# Designing a minibinder for a DUF6883 domain-containing protein

The target is a DUF6883 domain-containing protein from Pseudomonadota.

Target sequence: MATMPNADFAVVEDGKLLAYILDPSHKDGWPKGLFLAAQGFNVLDVESVRDALLVHGRTNQVSETVQTAFGVKYRVDGPMRAPAGDVQVRTVWQIDTGQTAPRFVTMVPLPRRL

Starting binder: NNISKKRIGLMLIYNLQFAVARGDEKNIEKIFKFLKENPEILKEMIEMDHEEVIKKFGKEAVEKVIKMLKKLLEEVEQ

Predicted starting complex, target first:
Amino acid sequence: MATMPNADFAVVEDGKLLAYILDPSHKDGWPKGLFLAAQGFNVLDVESVRDALLVHGRTNQVSETVQTAFGVKYRVDGPMRAPAGDVQVRTVWQIDTGQTAPRFVTMVPLPRRL
Amino acid sequence: NNISKKRIGLMLIYNLQFAVARGDEKNIEKIFKFLKENPEILKEMIEMDHEEVIKKFGKEAVEKVIKMLKKLLEEVEQ
Repeated sequence: MATMPNADFAVVEDGKLLAYILDPSHKDGWPKGLFLAAQGFNVLDVESVRDALLVHGRTNQVSETVQTAFGVKYRVDGPMRAPAGDVQVRTVWQIDTGQTAPRFVTMVPLPRRL
Repeated sequence: NNISKKRIGLMLIYNLQFAVARGDEKNIEKIFKFLKENPEILKEMIEMDHEEVIKKFGKEAVEKVIKMLKKLLEEVEQ
């Protein structure tokens, strides 16, 4: 499997960080912020979180490609480097139709290996 | 809101536990600056249930951090 297309141009939008993953009022996002804090990320250091997500998307292989009505989603599975050690996560990215740069959609922790 | 304060407080307890364990004074001061500006969150961190954090870091480590937070609250309220 290859890395996602245009990974070097990937972006993590401020809204995904500030109004979703690190937003304590967001029902679906706040558990992801708690997960990151438990891996040693300082949640007040938004740029360290952004950098870790970008590195994860650039350095791990695509595990699944999904065609959607609005573009192509890439599921990227593998270790994310966190301050407390590597942790297995999935990041999801989308290249919108007519665009070239992947944008961050979401992340989820992955279960431990068997 | 109160739910958001509890959620931020829990995240920051993890951050502070890691920073203290590593002797990361820069991150400790960054967190303390935020808590001085947000005393309602500081109070919540002291008063919340610490059972999950204790399971991860141990009772002694968590008690040390809570003592630091109580001292900080005294400074804010003076």

All structures and binding outcomes here are computational predictions, and none has been measured.

## Step 1: P39K, K56H and E74K

Problem: Binder residues P39 and E74 make no steady target contact, while K56 grazes target A38. What do P39K, K56H and E74K do together?

Solution: Predicted affinity is about the same, and the starting design remains the current lead. H56 still only grazes A38, and both new lysines stay off the interface, which probably explains the indifference.

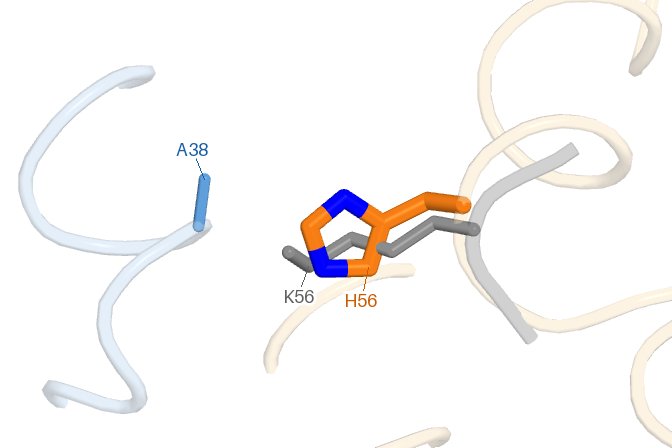
K56H beside target A38, with the old side chain in gray, the new one in orange and the target in blue. These views use one predicted model apiece and draw its polar contacts as dashes; a bond that most other predictions lack is treated as absent in the text.

## Step 2: F18Y

Problem: F18, in the binder's first helix, rests against target A38, Q39, G40 and A84. What happens when F18Y adds a hydroxyl?

Solution: Predicted affinity increases, and this design becomes the current lead. Y18 settles against target A37 and A38, while binder L10 trades target L34 for W30. Tyrosine keeps the aromatic ring and adds a polar tip, which may suit the exposed backbone at the end of this target helix.

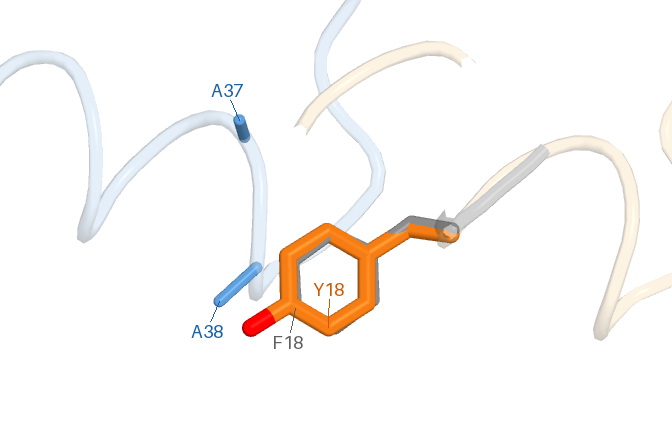
F18Y near target A37 and A38, with the old binder laid onto the new pose.

## Step 3: R7I

Problem: Binder R7, early in the first helix, lies against target P24 and W30. How does the shorter, hydrophobic isoleucine of R7I compare?

Solution: The substitution is expected to reduce affinity and is dropped. I7 keeps P24 but loses W30, suggesting that it lacks the reach to cover both rings.

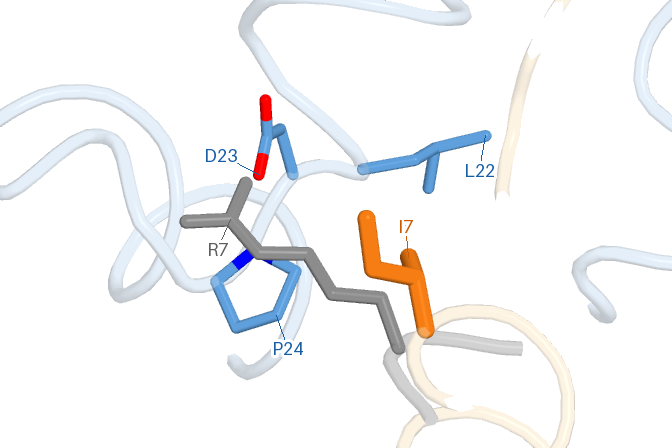
R7I near target L22, D23 and P24, with the old binder laid onto the new pose.

## Step 4: Y18E

Problem: Binder Y18 contacts target A37 and A38. What follows when Y18E exchanges its ring for a carboxylate?

Solution: Y18E is predicted to impair binding, so tyrosine stays. E18 touches target G40 and A84 instead, and binder N15 and R22 lose hydrogen bonds to the backbone of target V43 and A38, respectively. A negative charge is probably a poor partner for small nonpolar residues and backbone carbonyls.

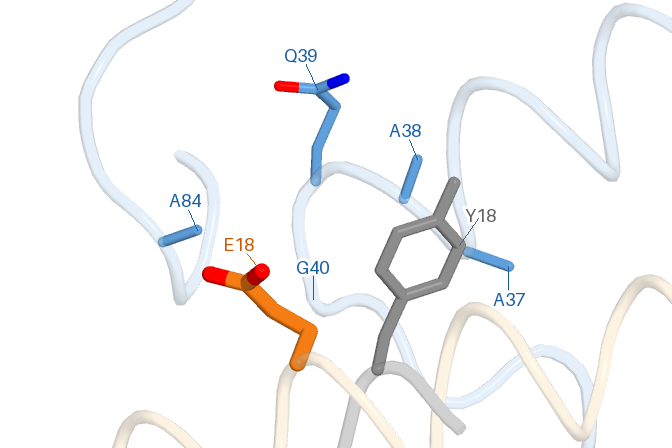
Y18E with target A37, A38, Q39, G40 and A84.

## Step 5: F34Y

Problem: F34, in the binder's second helix, leans on target L44. What does F34Y change?

Solution: Predicted affinity increases sharply, giving a new current lead. Y34 still leans on L44, while binder L12 gains target V43 and a few other contacts come and go. The hydroxyl may suit a partly exposed position, but the contacts do not explain so large a gain.

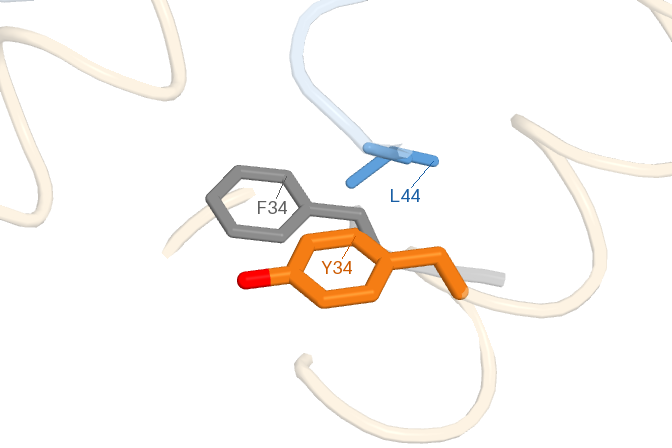
F34Y beside target L44.

## Step 6: I8Y

Problem: In the current lead, binder I8 touches target L22. What is the effect of a larger, aromatic side chain, I8Y?

Solution: The substitution is expected to reduce affinity greatly, and I8 is kept. Y8 reaches target P24, V43 and L44, but binder L10, L12 and Y18 lose target W30, V43 and A37, respectively. The ring probably gains its contacts by disturbing the fit of the rest of the helix.

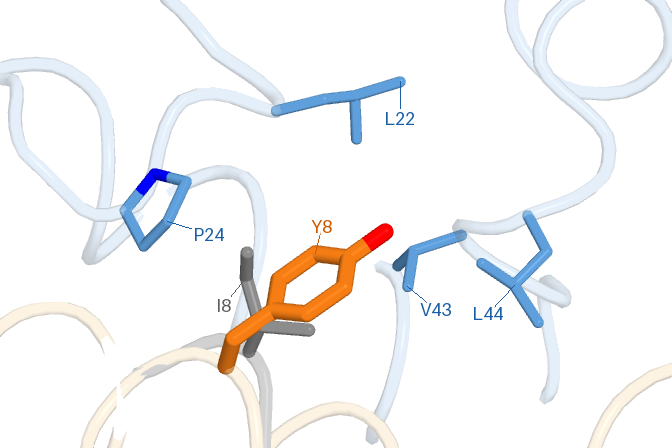
I8Y among target L22, P24, V43 and L44, with the old binder laid onto the new pose.

## Step 7: K56Q

Problem: K56, in the binder's fourth helix, has no steady target contact in the current lead. Does removing its charge with K56Q matter?

Solution: Predicted affinity hardly moves, so the current lead stands. Q56 also stays clear of the target, which likely leaves the charge here with little role.

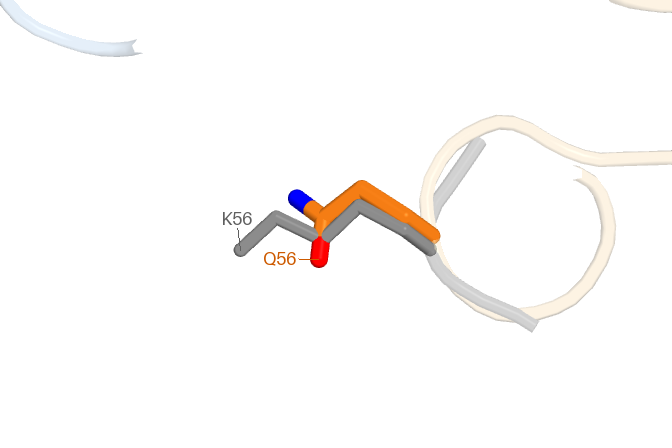
K56Q, with no target residue close enough to be drawn.

## Step 8: R22K

Problem: Binder R22, at the end of the first helix, hydrogen-bonds to the backbone of target A38. How does R22K, which keeps the charge, fare?

Solution: Predicted affinity decreases steeply, and arginine stays. K22 loses that bond and only brushes target P83, and the binder shifts its pose. Arginine's longer reach and broad hydrogen-bonding head probably help hold this end of the helix in place.

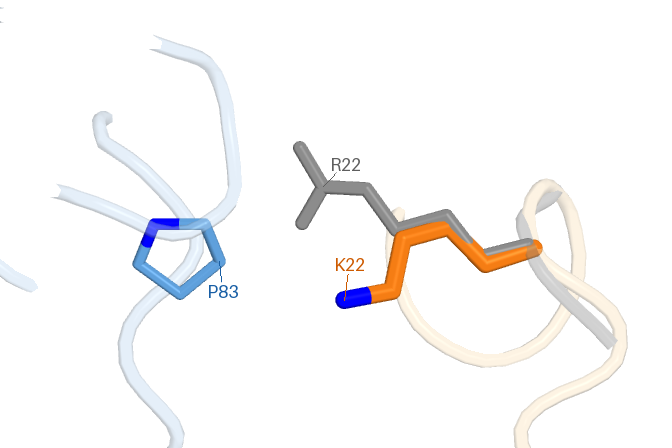
R22K near target P83, with the old binder laid onto the new pose.

## Step 9: N27Y

Problem: N27, in the binder's second helix, forms a hydrogen bond with target N42. What happens with N27Y?

Solution: N27Y is predicted to impair binding severely and is discarded. The model cannot place the binder with confidence, so there are no reliable new contacts to read. Tyrosine may simply be too bulky to sit against this loop.

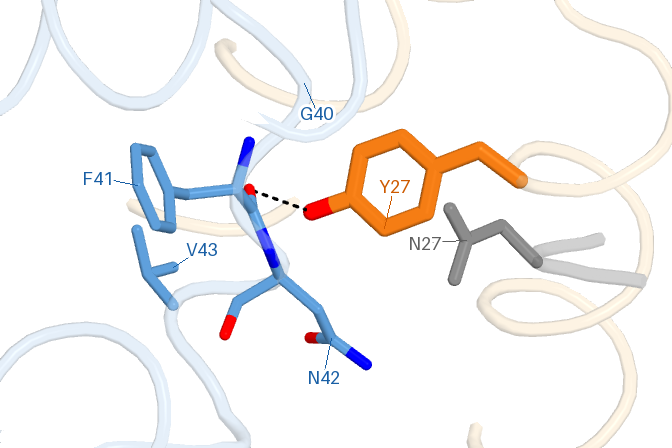
N27Y with target G40, F41, N42 and V43.

## Step 10: R7L, M11W and R22A

Problem: Binder R7 now touches target L22, D23 and P24, forming a salt bridge with D23. Binder M11 nestles among target I21, W30, G33 and V43, and R22 bonds to the target A38 backbone. What do R7L, M11W and R22A do together?

Solution: The combination is expected to reduce affinity drastically, and the current lead is unchanged. No dependable pose emerges. Removing both arginines and crowding a tryptophan into the center could each hurt, but their shares cannot be separated.

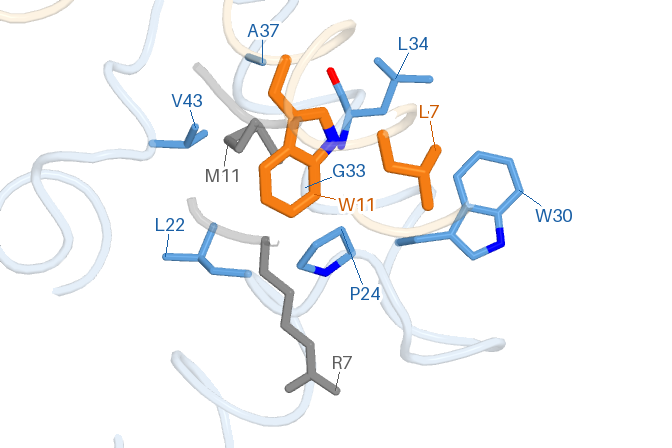
M11W and R7L with target L22, P24, W30, G33, L34, A37 and V43.

## Step 11: Y14F, R22Y and N27H

Problem: Binder Y14 rests on target L34, while R22 and N27 hydrogen-bond to target A38 and N42. How does the binder respond to Y14F, R22Y and N27H?

Solution: Predicted affinity decreases by a wide margin, and none is kept. The pose shifts, with F14 covering target L34, A37 and A38, Y22 skimming P83 and A84, and H27 skimming N42. The lost hydrogen bonds are a plausible cause, though no single substitution can be blamed.

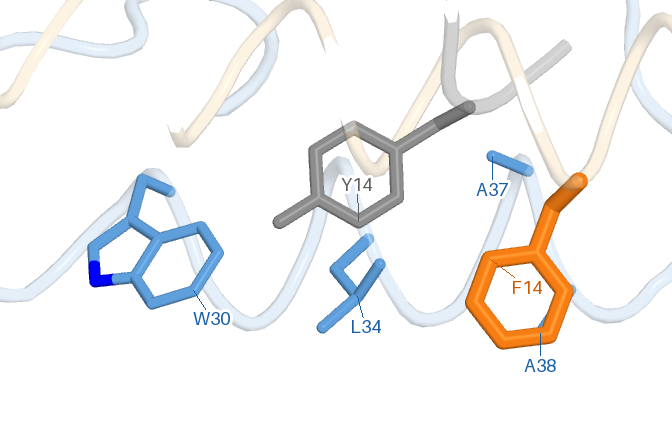
Y14F with target W30, L34, A37 and A38.

## Step 12: S4A, I13M and N15S

Problem: In the binder's first helix, S4 and I13 have no steady target contact. N15 hydrogen-bonds to the backbone of target F41 and V43 and touches N42. What comes of S4A, I13M and N15S?

Solution: Together they are predicted to improve binding greatly, and all three enter the current lead. A4 meets target P24, M13 stays off the interface, and S15 keeps the backbone bonds. Binder R7 regains target W30 and a hydrogen bond to the P24 backbone.

The smaller serine may let the helix sit more comfortably, and alanine favors helical structure, but the credit belongs to the set.

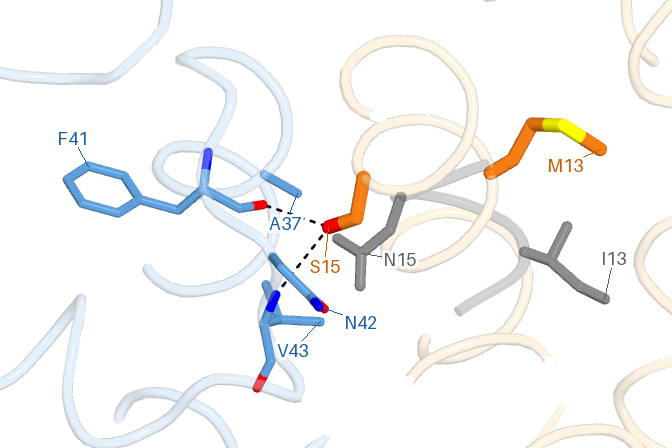
N15S and I13M with target A37, F41, N42 and V43.

## Step 13: N27S

Problem: Binder N27 both touches and hydrogen-bonds to target N42. What does shortening it with N27S do?

Solution: Predicted affinity is essentially unchanged, and N27 stays. S27 still touches N42 without the hydrogen bond. That bond appears dispensable here, so the trouble with N27Y more likely came from bulk.

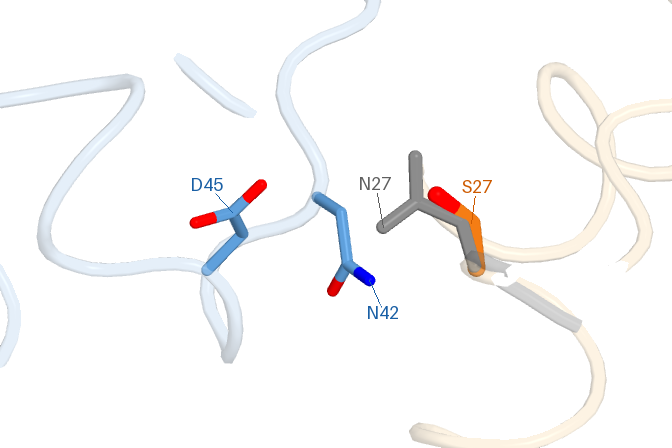
N27S near target N42 and D45.

## Step 14: Y14F

Problem: Binder Y14 now covers target L34, A37 and A38. What does Y14F do on its own?

Solution: Affinity is expected to stay about level, so the current lead holds. F14 covers the same residues, suggesting that the hydroxyl contributes little. This also points toward R22Y or N27H in step 11, although that step used an earlier design.

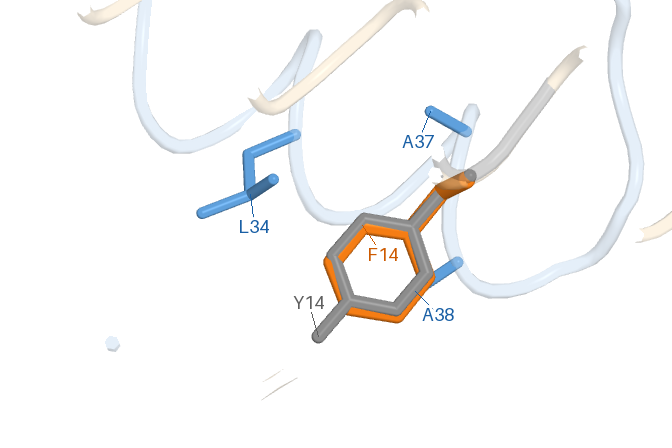
Y14F against target L34, A37 and A38.

## Step 15: K36R

Problem: K36, in the binder's second helix, has no lasting contact with the target. Does K36R make a difference?

Solution: No clear change in binding is predicted, and K36 remains. R36 also stays off the interface and keeps the same charge, so the target probably senses little.

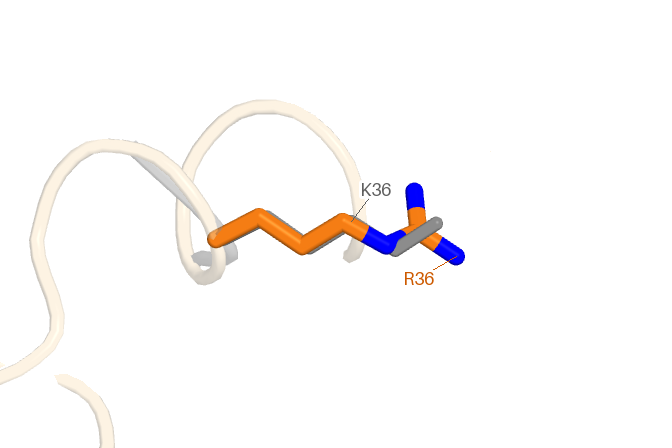
K36R, with no target residue near enough to show.

## Step 16: K56Q

Problem: Unlike in step 7, binder K56 now rests against target A38. How does K56Q fare in this setting?

Solution: Predicted affinity again holds steady, and the substitution is not carried forward. Q56 only grazes A38, so this peripheral contact seems to be worth little.

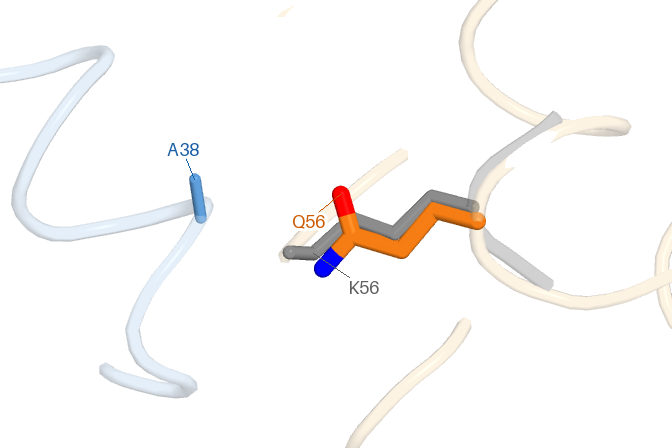
K56Q beside target A38.

## Step 17: R7K

Problem: Binder R7 lies along target P24 and W30 and hydrogen-bonds to the P24 backbone. What happens with R7K?

Solution: R7K is expected to reduce affinity substantially, so R7 stays. K7 touches both residues but loses the hydrogen bond, and binder A4 loses P24. Together with R7I, this suggests that the site needs arginine's combination of length and a flat, hydrogen-bonding head.

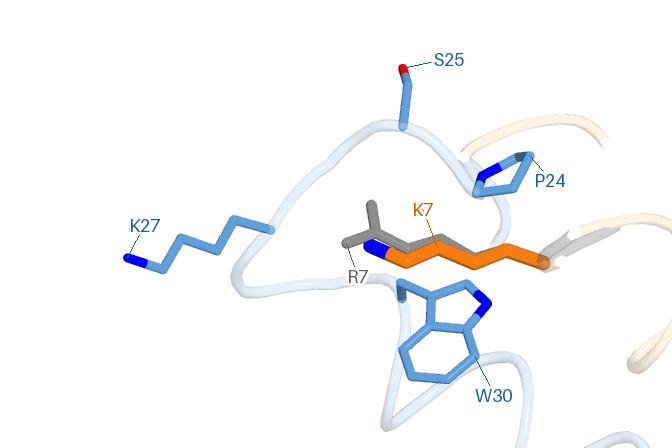
R7K with target P24, S25, K27 and W30.

## Step 18: R7V, Y18P and Y34F

Problem: Binder R7 bonds to the target P24 backbone and touches W30. Binder Y18 now bonds to the target A38 backbone and touches G40 and A84, and Y34 leans on target L44. What do R7V, Y18P and Y34F do together?

Solution: The trio is predicted to impair binding heavily and is set aside. V7 keeps P24 and W30 without the hydrogen bond, P18 just brushes G40, and F34 keeps L44. Proline can distort a helix, and Y34F reverses an earlier predicted gain, so all three may contribute.

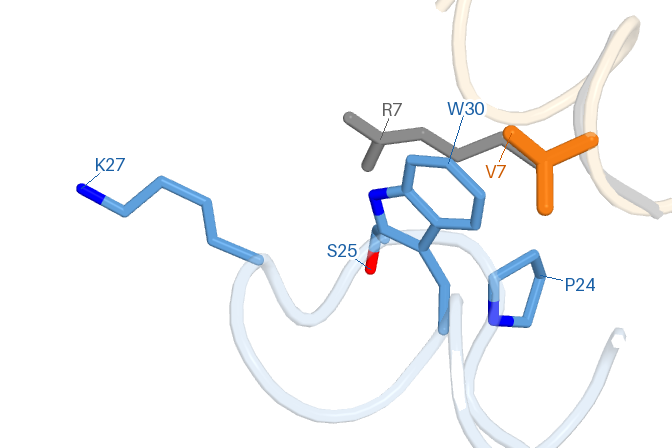
R7V with target P24, S25, K27 and W30.

## Step 19: Y14W

Problem: Binder Y14 spans target L34, A37 and A38. How does the larger ring of Y14W compare?

Solution: Predicted affinity stays much the same, and Y14 is retained. W14 keeps A37 and A38 but loses L34. With phenylalanine also tolerated, this patch appears to accept aromatic rings of different sizes.

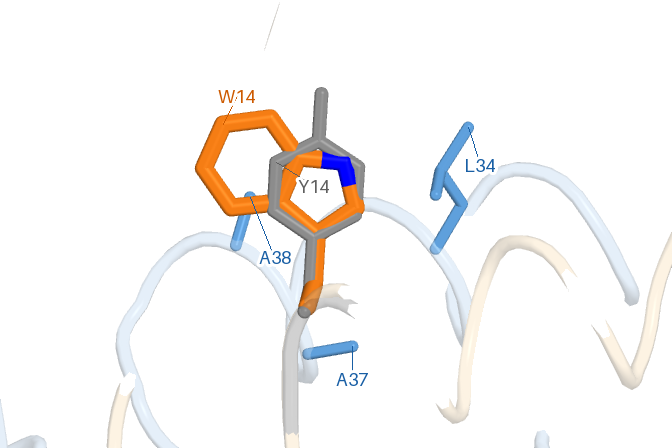
Y14W near target L34, A37 and A38.

## The final design

The best design overall comes from step 12 and carries S4A, I13M, N15S, F18Y and F34Y. Its interface is modelled with confidence, and its predicted affinity is far higher than that of the starting binder.

Final binder: NNIAKKRIGLMLMYSLQYAVARGDEKNIEKIFKYLKENPEILKEMIEMDHEEVIKKFGKEAVEKVIKMLKKLLEEVEQ

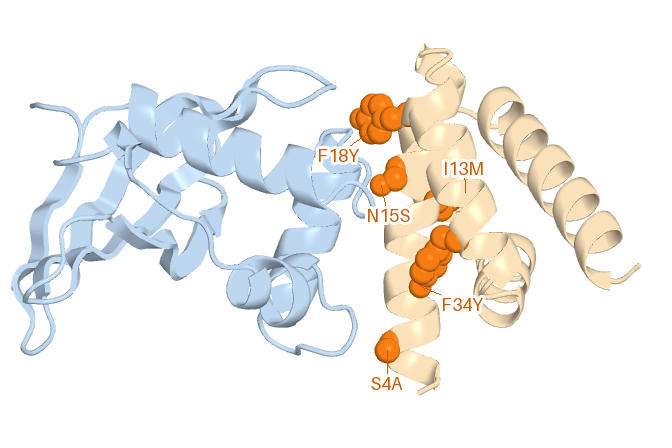
The final complex, with the target in pale blue, the binder in pale orange and side chains that differ from the start as orange spheres.

## What this target wants from a binder

The predictions favor a first helix that pairs hydrophobic packing with hydrogen bonds to the target's backbone. They favor arginine at binder position 7, against target P24 and W30, and tyrosine at 18, by target A38. At 15, a small polar residue bonds to target F41 and V43, though serine was only tried alongside other substitutions. Between the ends of the helix, binder L10, M11 and L12 cover target G33, L34, V43 and L44, while position 14 accepts any of the aromatic residues tried.

On the second helix, the predictions favor tyrosine at 34, against target L44, and a small polar residue at 27, beside target N42. Binder I31 and K30 also pack here, with K30 forming a salt bridge to target D45, but neither was varied. Binder positions 36, 39, 56 and 74 seem indifferent to the substitutions tried.

The predictions disfavor bulky rings at binder positions 8 and 27, a negative charge at 18, and isoleucine or lysine at 7. They also argue for keeping R22: although it makes no steady contact in the final model, even lysine there sharply lowered predicted affinity in an earlier design.